User: The target is a carrier domain-containing protein.

Target sequence: MTPKPVRAAPPLKENGTPMPTRTREQLDLLLRTVVSDVIGTEPEELHGGTSLVEDFGIDSLELMEIGSRLESALGLRIQVGDLTAAETLGEAVDLLVTRLAEPR

Starting binder: SSPYEILDAEYKSWLKKNLSVATKYYRQARFLKKLREKAEEEGDIETAKAAEEEIEKLNPIIAEKEKYILGNIEIWGKLLEIVEKAEEQ

Computed backbone of the complex, before any changes:
Amino acid sequence: MTPKPVRAAPPLKENGTPMPTRTREQLDLLLRTVVSDVIGTEPEELHGGTSLVEDFGIDSLELMEIGSRLESALGLRIQVGDLTAAETLGEAVDLLVTRLAEPR
Amino acid sequence: SSPYEILDAEYKSWLKKNLSVATKYYRQARFLKKLREKAEEEGDIETAKAAEEEIEKLNPIIAEKEKYILGNIEIWGKLLEIVEKAEEQ
């Protein structure tokens, strides 16, 4: 059962501070680090083709925890629906790249 | 802070606390599944049986936490939507 990511509230910018620029490589490393911490694996076991559902049987609550940690690290709002749309870690990194490129 | 911002902060605080608790149970379950599998490969029937019993104890706890958290996320979403609309008017 996946949570319904309802557009319950409009996004609010917390302040006008520019967010740090990150490369795709840096986002990939961040994502793999957060995922490995949450599910208890080595980051080296994760790659772009890894499916958290197929390879690890990840639960929706674990995806929410990952999203929460990414929000804290990046200053972005990340809905659970965004994470469930990504089938692989590589796709999840692409979503993060897209979200960082979005205007405020 | 606006009423929306106050409610959203309470939601995020509640969510962070509850997700942290739930994911600890998932990590424990993964550990026990690996232990059971290793014990089965080694023919250690007693360890495999003990691990399976602990997994079975965790399953209902995990299910209850999931139901509680997901149900409340939906309620929080509705409350935030109501407050958001009231502030726009």
């Amino acid at each position: 059962m996946t949570p319904k990511p309802v557009r319950a509230a409009p996004p609010l910018k917390e302040n006008g501070t520019p967010m740090p620029t990150r490369t795709r490589e840096q986002l990939d490393l961040l994502l793999r680090t957060v995922v490995s911490d949450v599910i208890g694996t080595e980051p080296e076991e994760l790659h772009g083709g890894t499916s958290l559902v197929e390879d690890f049987g990840i639960d929706s609550l674990e995806l929410m925890e990952i999203g929460s940690r990414l929000e804290s690290a990046l200053g972005l709002r990340i809905q659970v629906g965004d994470l469930t749309a990504a089938e692989t870690l590589g796709e999840a990194v692409d979503l993060l790249v897209t979200r960082l490129a979005e205007p405020r | 802070s606006s009423p929306y911002e106050i409610l959203d902060a309470e939601y995020k605080s509640w969510l962070k606390k509850n997700l942290s608790v739930a994911t600890k149970y998932y990590r424990q379950a993964r550990f026990l599944k690996k232990l059971r599998e290793k014990a089965e490969e080694e023919g250690d029937i007693e360890t495999a049986k003990a691990a399976e019993e602990e997994i079975e104890k965790l399953n209902p706890i995990i299910a209850e936490k999931e139901k509680y958290i997901l149900g409340n996320i939906e309620i929080w979403g509705k409350l935030l939507e109501i407050v958001e609309k009231a502030e726009e008017q």

Reply: Every structure and binding effect described here is predicted by computation, not measured.

User: What happens on swapping the binder's lysine 12 to arginine?

Reply: Predicted affinity increases, and this variant becomes the running best. Lys12, on the binder's first helix, sits near the like charge of the target's Arg77. Arg12 still does, but it also packs against that residue and forms a salt bridge with the target's Glu71. Its longer reach and flat charged tip may allow both.

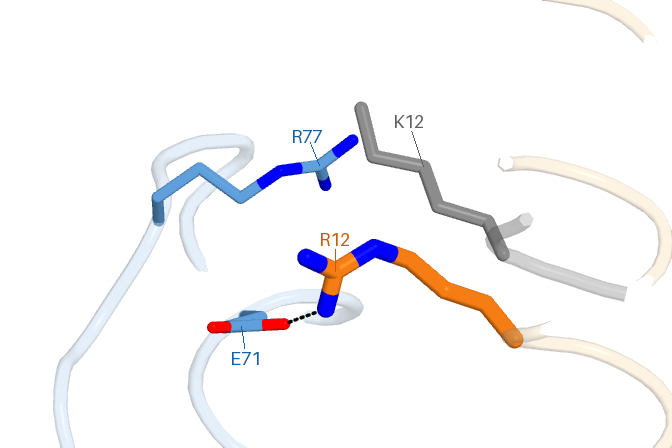
Lysine 12 to arginine, with the old side chain gray, the new one orange, and target residues Glu71 and Arg77 blue. The close-ups each come from a single predicted structure, whose polar contacts are dashed; a bond that most other predictions lack is treated as absent in the text.

User: What about serine 20 to tyrosine?

Reply: The swap is predicted to be neutral, so Ser20 stays. Serine only grazes the target's Glu65, and the much larger ring does no more.

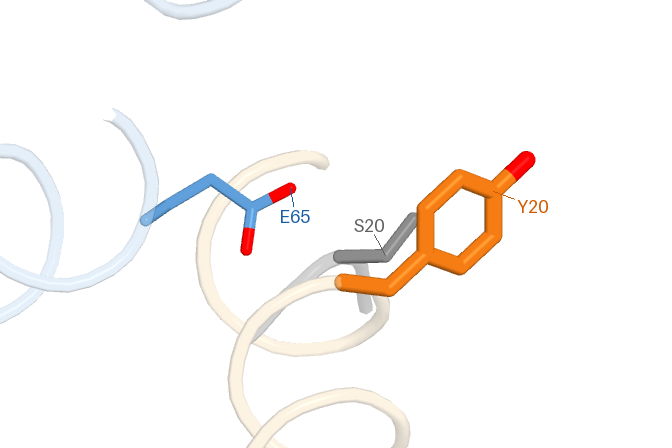
Serine 20 to tyrosine, beside the target's Glu65.

User: And lysine 16 to tyrosine together with lysine 34 to serine?

Reply: The pair scores below the running best. Lys16 lightly touches the target's Glu65, Ser68 and Ser72, and tyrosine no longer reaches Ser72. Ser34 gives up lysine's faint contact with the target's Thr41, Glu45 and Phe56. Removing positive charges near glutamates may be the cost, but neither swap can be singled out.

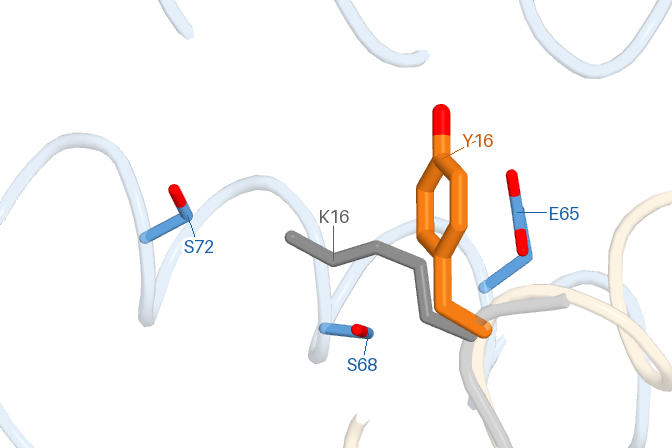
Lysine 16 to tyrosine, with the target's Glu65, Ser68 and Ser72.

User: How does arginine 27 to lysine fare?

Reply: It is predicted to bind far more tightly and joins Arg12 in the running best. Arg27 hydrogen-bonds to the target's backbone at Asp37 and Val38, but lies near the target's positive Arg69. Lys27 keeps the Asp37 bond and the packing against the target's Ile39 and Gly40, and adds a salt bridge to Asp37. Trading a repulsion for an attraction plausibly outweighs the loss of Val38, which the binder's Thr23 also stops packing against.

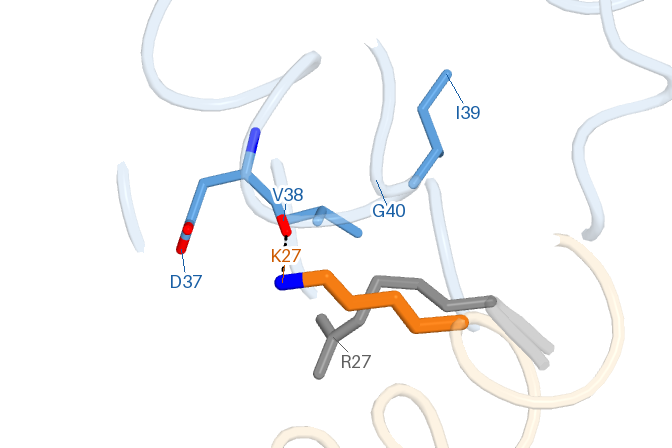
Arginine 27 to lysine, with the target's Asp37, Val38, Ile39 and Gly40.

User: What does lysine 27 to histidine do?

Reply: By the model, this variant is far less likely to bind. It has no reliable placement on the target, so its contacts are unknown. Histidine is shorter and mostly uncharged, and probably cannot reproduce lysine's hold on the target's Asp37.

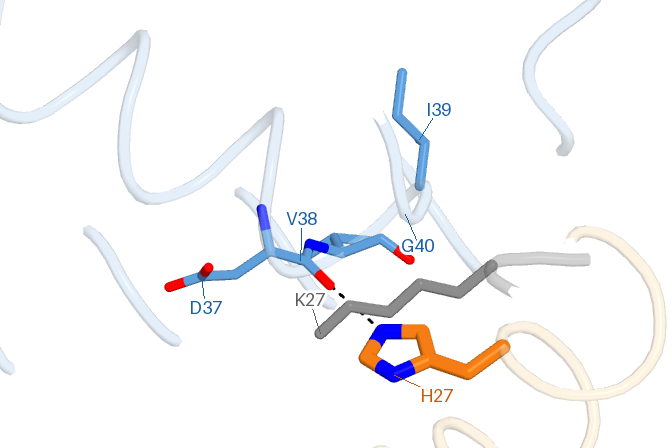
Lysine 27 to histidine, with the target's Asp37 through Gly40.

User: And arginine 12 to tyrosine?

Reply: Predicted affinity is about unchanged, and Arg12 stays. Tyrosine loses the salt bridge and merely brushes the target's Arg7 and Glu71, while the binder's Lys16 gains a hydrogen bond to the target's Ser72. That bond may compensate; either way, the bridge looks dispensable.

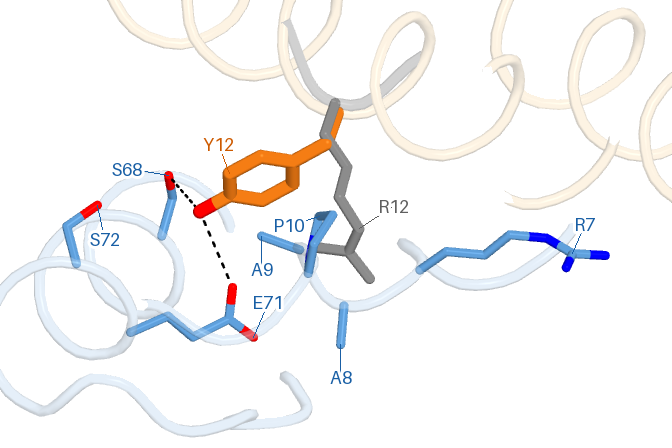
Arginine 12 to tyrosine near the target's Arg7, Glu71 and Ser72, with the old binder overlaid on the new pose.

User: What about leucine 19 to tyrosine with lysine 27 to leucine?

Reply: This variant scores far below the running best, with no dependable bound structure. Leu19 normally nestles against the target's Leu61, Met64 and Glu65, where tyrosine may be too bulky, and Leu27 has no charge to offer the target's Asp37. Either swap, or both, could be responsible.

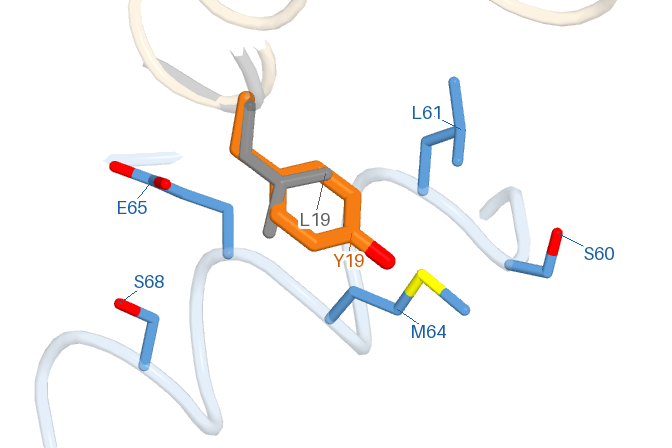
Leucine 19 to tyrosine, overlaid on the earlier pose, with the target's Leu61, Met64 and Glu65.

User: How does alanine 22 to asparagine compare?

Reply: It is predicted to bind more weakly. Both side chains only skim the target's Leu61, but their neighbors change. The binder's Thr23 leaves the target's Glu62 and Glu65, and its Tyr26 leaves Leu61, while its Thr23 and Lys27 pick up the target's Val38. The larger, polar residue seems to disturb the surrounding fit.

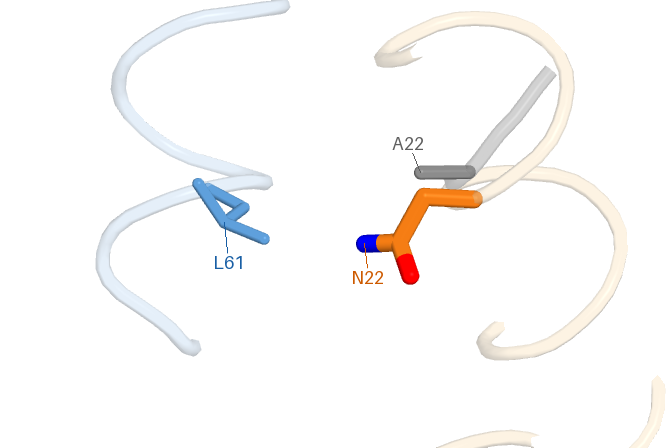
Alanine 22 to asparagine, beside the target's Leu61.

User: Suppose the swaps are arginine 12 to glutamate and isoleucine 69 to leucine?

Reply: Together they are predicted to be deleterious. Glu12 reverses the charge pairing, bridging to the target's Arg77 while facing the like charge of its Glu71. On the binder's second helix, Leu69 still packs against the target's Leu61, but Leu70 no longer does. The binder's Lys16 gains a hydrogen bond to the target's Ser72, and these mixed changes do not reveal which swap costs more.

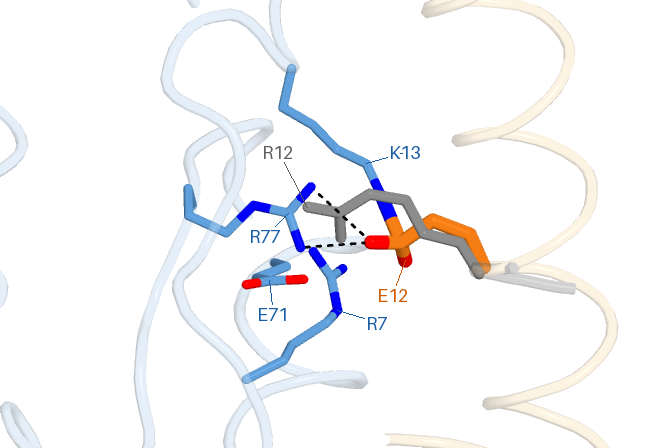
Arginine 12 to glutamate near the target's Glu71 and Arg77, with the old binder overlaid on the new pose.

User: And leucine 19 to asparagine with threonine 23 to lysine?

Reply: Predicted affinity decreases sharply, and the binder cannot be placed with confidence. Asparagine puts a polar group where leucine covers the target's Leu61 and Met64. Lysine might suit the charge of the target's Glu62 and Glu65, yet be too long for threonine's place against them. The effects cannot be separated here.

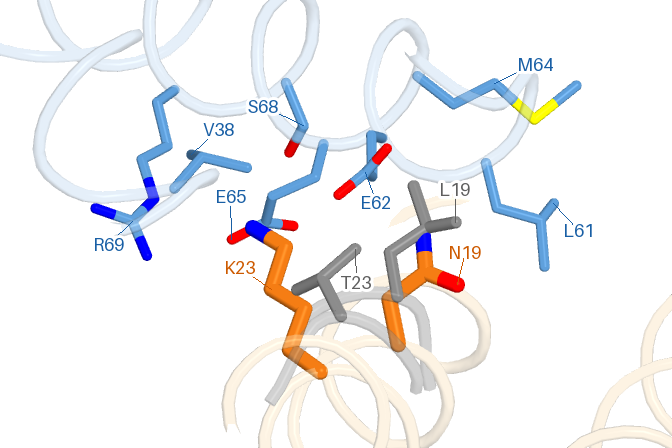
Leucine 19 to asparagine and threonine 23 to lysine, overlaid on the earlier pose, with the target's Leu61, Glu62, Met64 and Glu65.

User: What comes of aspartate 8 to glutamine?

Reply: It scores level with the running best, which keeps Asp8. Aspartate forms a salt bridge with the target's Arg77, whereas glutamine has no lasting contact, so that bridge appears to contribute little.

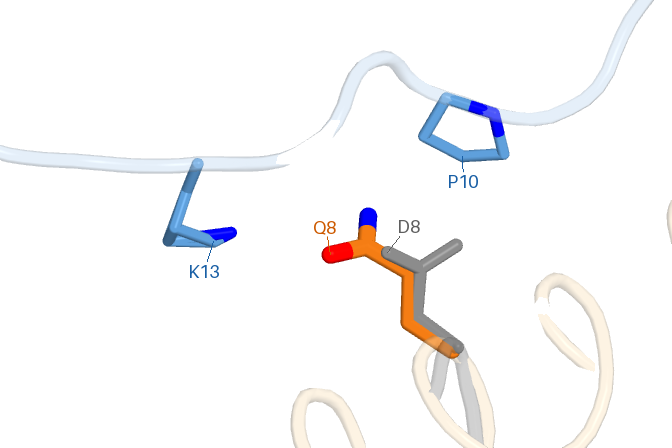
Aspartate 8 to glutamine, with the target's Pro10 and Lys13 and the old binder overlaid on the new pose.

User: What about leucine 19 to histidine?

Reply: The model makes binding much less likely and offers no trustworthy pose. A polar ring is probably a poor substitute for leucine against the target's hydrophobic Leu61 and Met64.

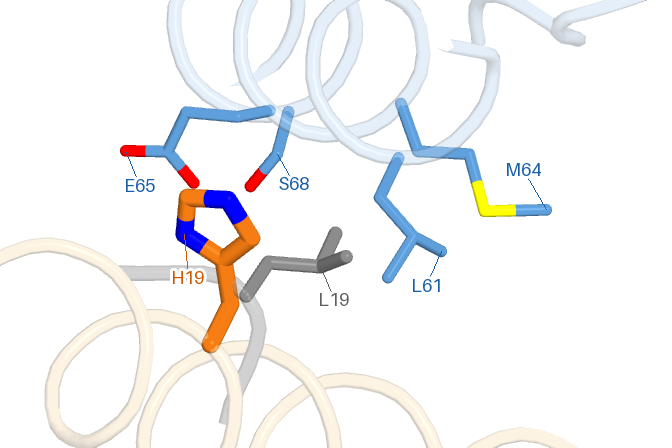
Leucine 19 to histidine, overlaid on the earlier pose, with the target's Leu61, Met64 and Glu65.

User: And arginine 12 to phenylalanine?

Reply: Predicted affinity decreases. Phenylalanine gives up the target's Glu71 and Arg77 for glancing contact with its Arg7 and Ala8. Unlike the tyrosine variant, this one gains no bond from the binder's Lys16 to the target's Ser72, which might explain the difference between the rings.

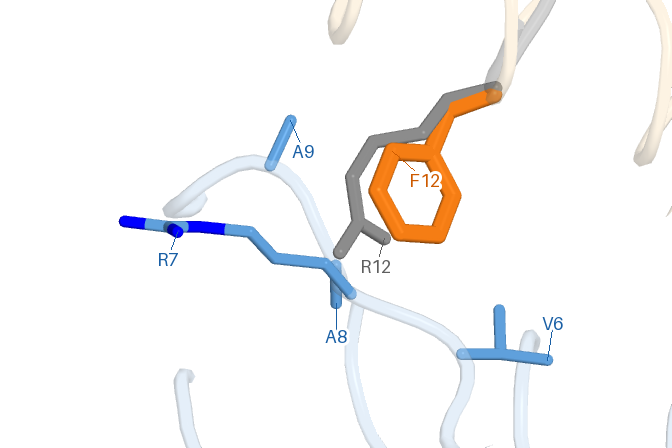
Arginine 12 to phenylalanine near the target's Arg7 and Ala8, with the old binder overlaid on the new pose.

User: How does leucine 19 to arginine fare?

Reply: It is predicted to be strongly deleterious, with no convincing bound arrangement. Although the target's Glu65 is close, burying a charge against its Leu61 and Met64 is likely to be costly.

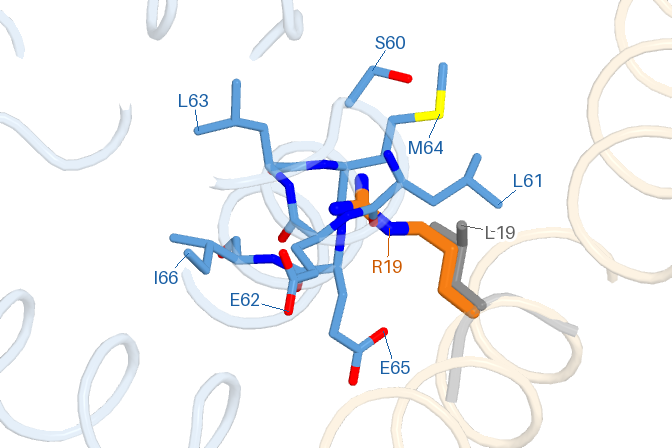
Leucine 19 to arginine, overlaid on the earlier pose, with the target's Leu61, Met64 and Glu65.

User: What does tyrosine 26 to arginine do?

Reply: Weaker binding is predicted. Tyr26 hydrogen-bonds to the target's Asp59 and rests against its Asp59, Leu61 and Glu62. Arginine makes a salt bridge to Asp59 but leaves Leu61. As in the Asn22 variant, the binder's Thr23 trades the target's Glu62 and Glu65 for Val38, so the new bridge may come at the expense of nearby packing.

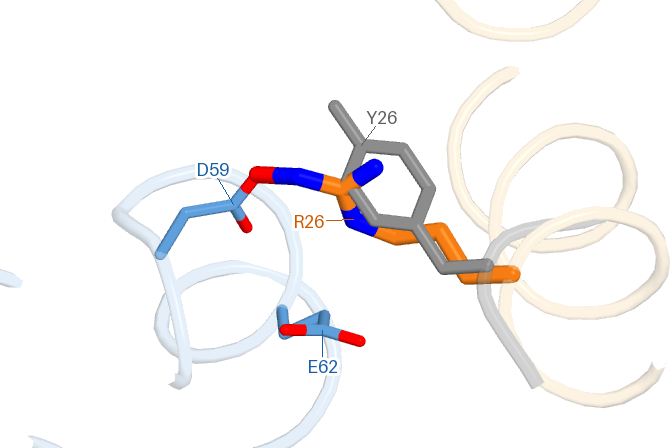
Tyrosine 26 to arginine near the target's Asp59 and Glu62, with the old binder overlaid on the new pose.

User: And leucine 19 to tryptophan?

Reply: This scores far below the running best, and its position on the target is uncertain. Tryptophan is hydrophobic but much larger, which suggests that the spot by the target's Leu61, Met64 and Glu65 selects for size and shape too.

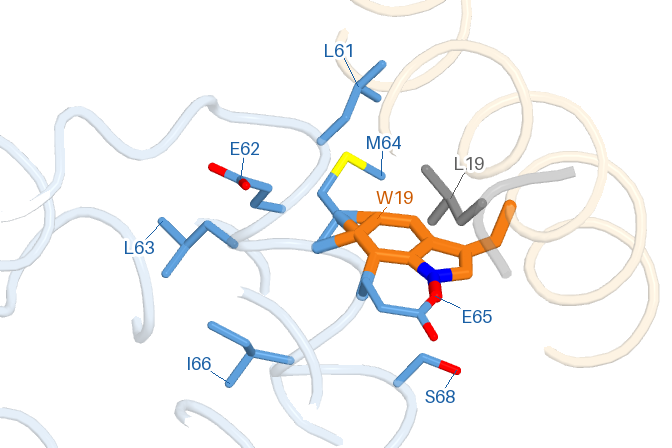
Leucine 19 to tryptophan, with the target's Leu61, Met64 and Glu65.

User: What about serine 20 to asparagine with tyrosine 26 to methionine?

Reply: The pair is predicted to bind more tightly, and both swaps enter the running best. Met26 loses the hydrogen bond to the target's Asp59, but its flexible chain still lies against Asp59, Leu61 and Glu62. Asn20 grazes the target's Arg69 as well as Glu65, and the binder's Lys34 gains a hydrogen bond to the target's Gly40 backbone. Neither swap can take the credit alone.

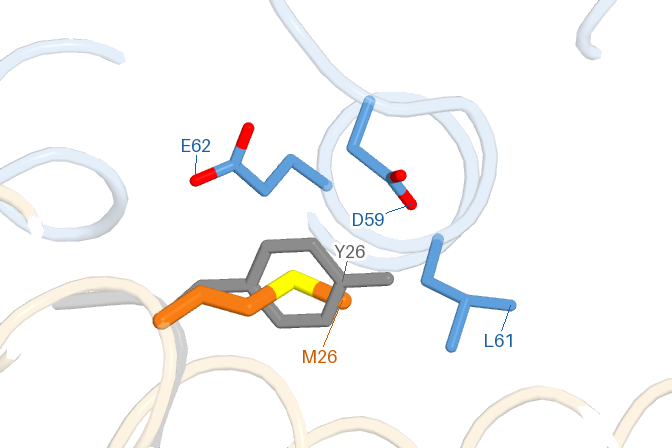
Tyrosine 26 to methionine, with the target's Asp59, Leu61 and Glu62.

User: And methionine 26 to arginine with isoleucine 73 to valine?

Reply: Predicted affinity decreases greatly. Arg26 keeps methionine's partners and bridges to the target's Asp59, but the shorter Val73 scarcely reaches the target's Met64, which isoleucine packs against. The binder shifts, bringing its Tyr4 and Glu87 to the target's Arg7 and taking its Thr23 off the target's Glu62. Both swaps may contribute, and the added salt bridges do not make up the loss.

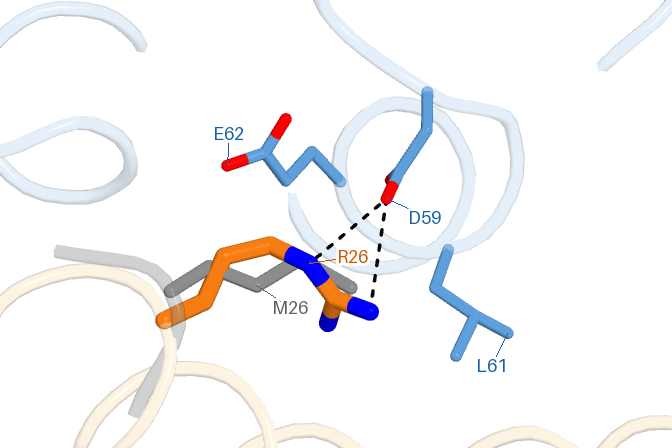
Methionine 26 to arginine near the target's Asp59, Leu61 and Glu62, with the old binder overlaid on the new pose.

User: How about methionine 26 to glutamine with glycine 77 to glutamate?

Reply: The combination is predicted to be neutral, so the running best stands. Gln26 hydrogen-bonds to the target's Asp59 and stays against its Glu62, perhaps offsetting lost packing on its Leu61. The binder's position 77 makes no lasting target contact either way.

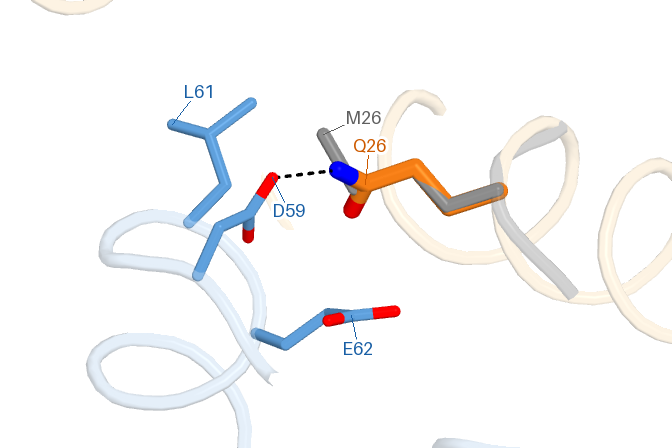
Methionine 26 to glutamine, with the target's Asp59, Leu61 and Glu62.

User: Which design is best overall?

Reply: The variant carrying Arg12, Asn20, Met26 and Lys27, which is predicted to bind far more tightly than the start and has a confidently modelled interface.

Its sequence: SSPYEILDAEYRSWLKKNLNVATKYMKQARFLKKLREKAEEEGDIETAKAAEEEIEKLNPIIAEKEKYILGNIEIWGKLLEIVEKAEEQ

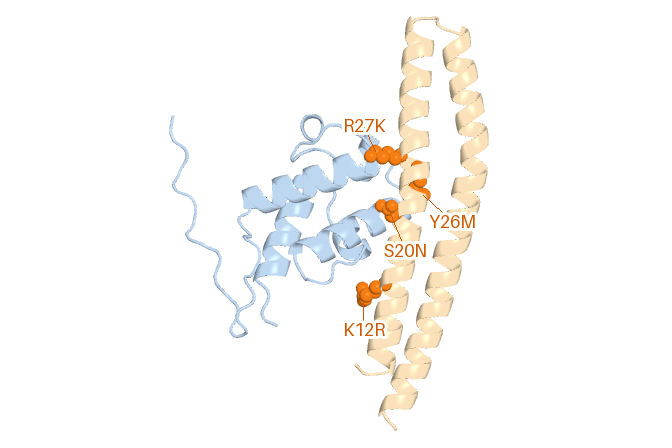
The whole final complex, with the target pale blue, the binder pale orange, and side chains that differ from the start as orange spheres.

User: What does this target want from a binder?

Reply: The predictions favor close hydrophobic packing on the target's Leu61 and Met64, supplied by the binder's Leu19 with Ile69, Leu70 and Ile73. Leucine is strongly preferred at 19 over the polar, charged and bulky replacements tried. Lysine is strongly preferred over arginine or histidine at binder position 27. In the best design it keeps its hydrogen bond to the target's Asp37 backbone, though not the salt bridge.

Nearby on the binder, the predictions favor a small Ala22, with Thr23 seated against the target's Glu62 and Glu65, and an uncharged residue such as methionine or glutamine at 26. Position 12 does about equally well with arginine or tyrosine. The binder's Lys16 and Lys34 add hydrogen bonds, and its Arg30 bridges to the target's Glu62, although no variant tests that residue.

The predictions argue against replacing Leu19 or Lys27, putting arginine at 26, or accepting a new salt bridge at the price of the surrounding packing.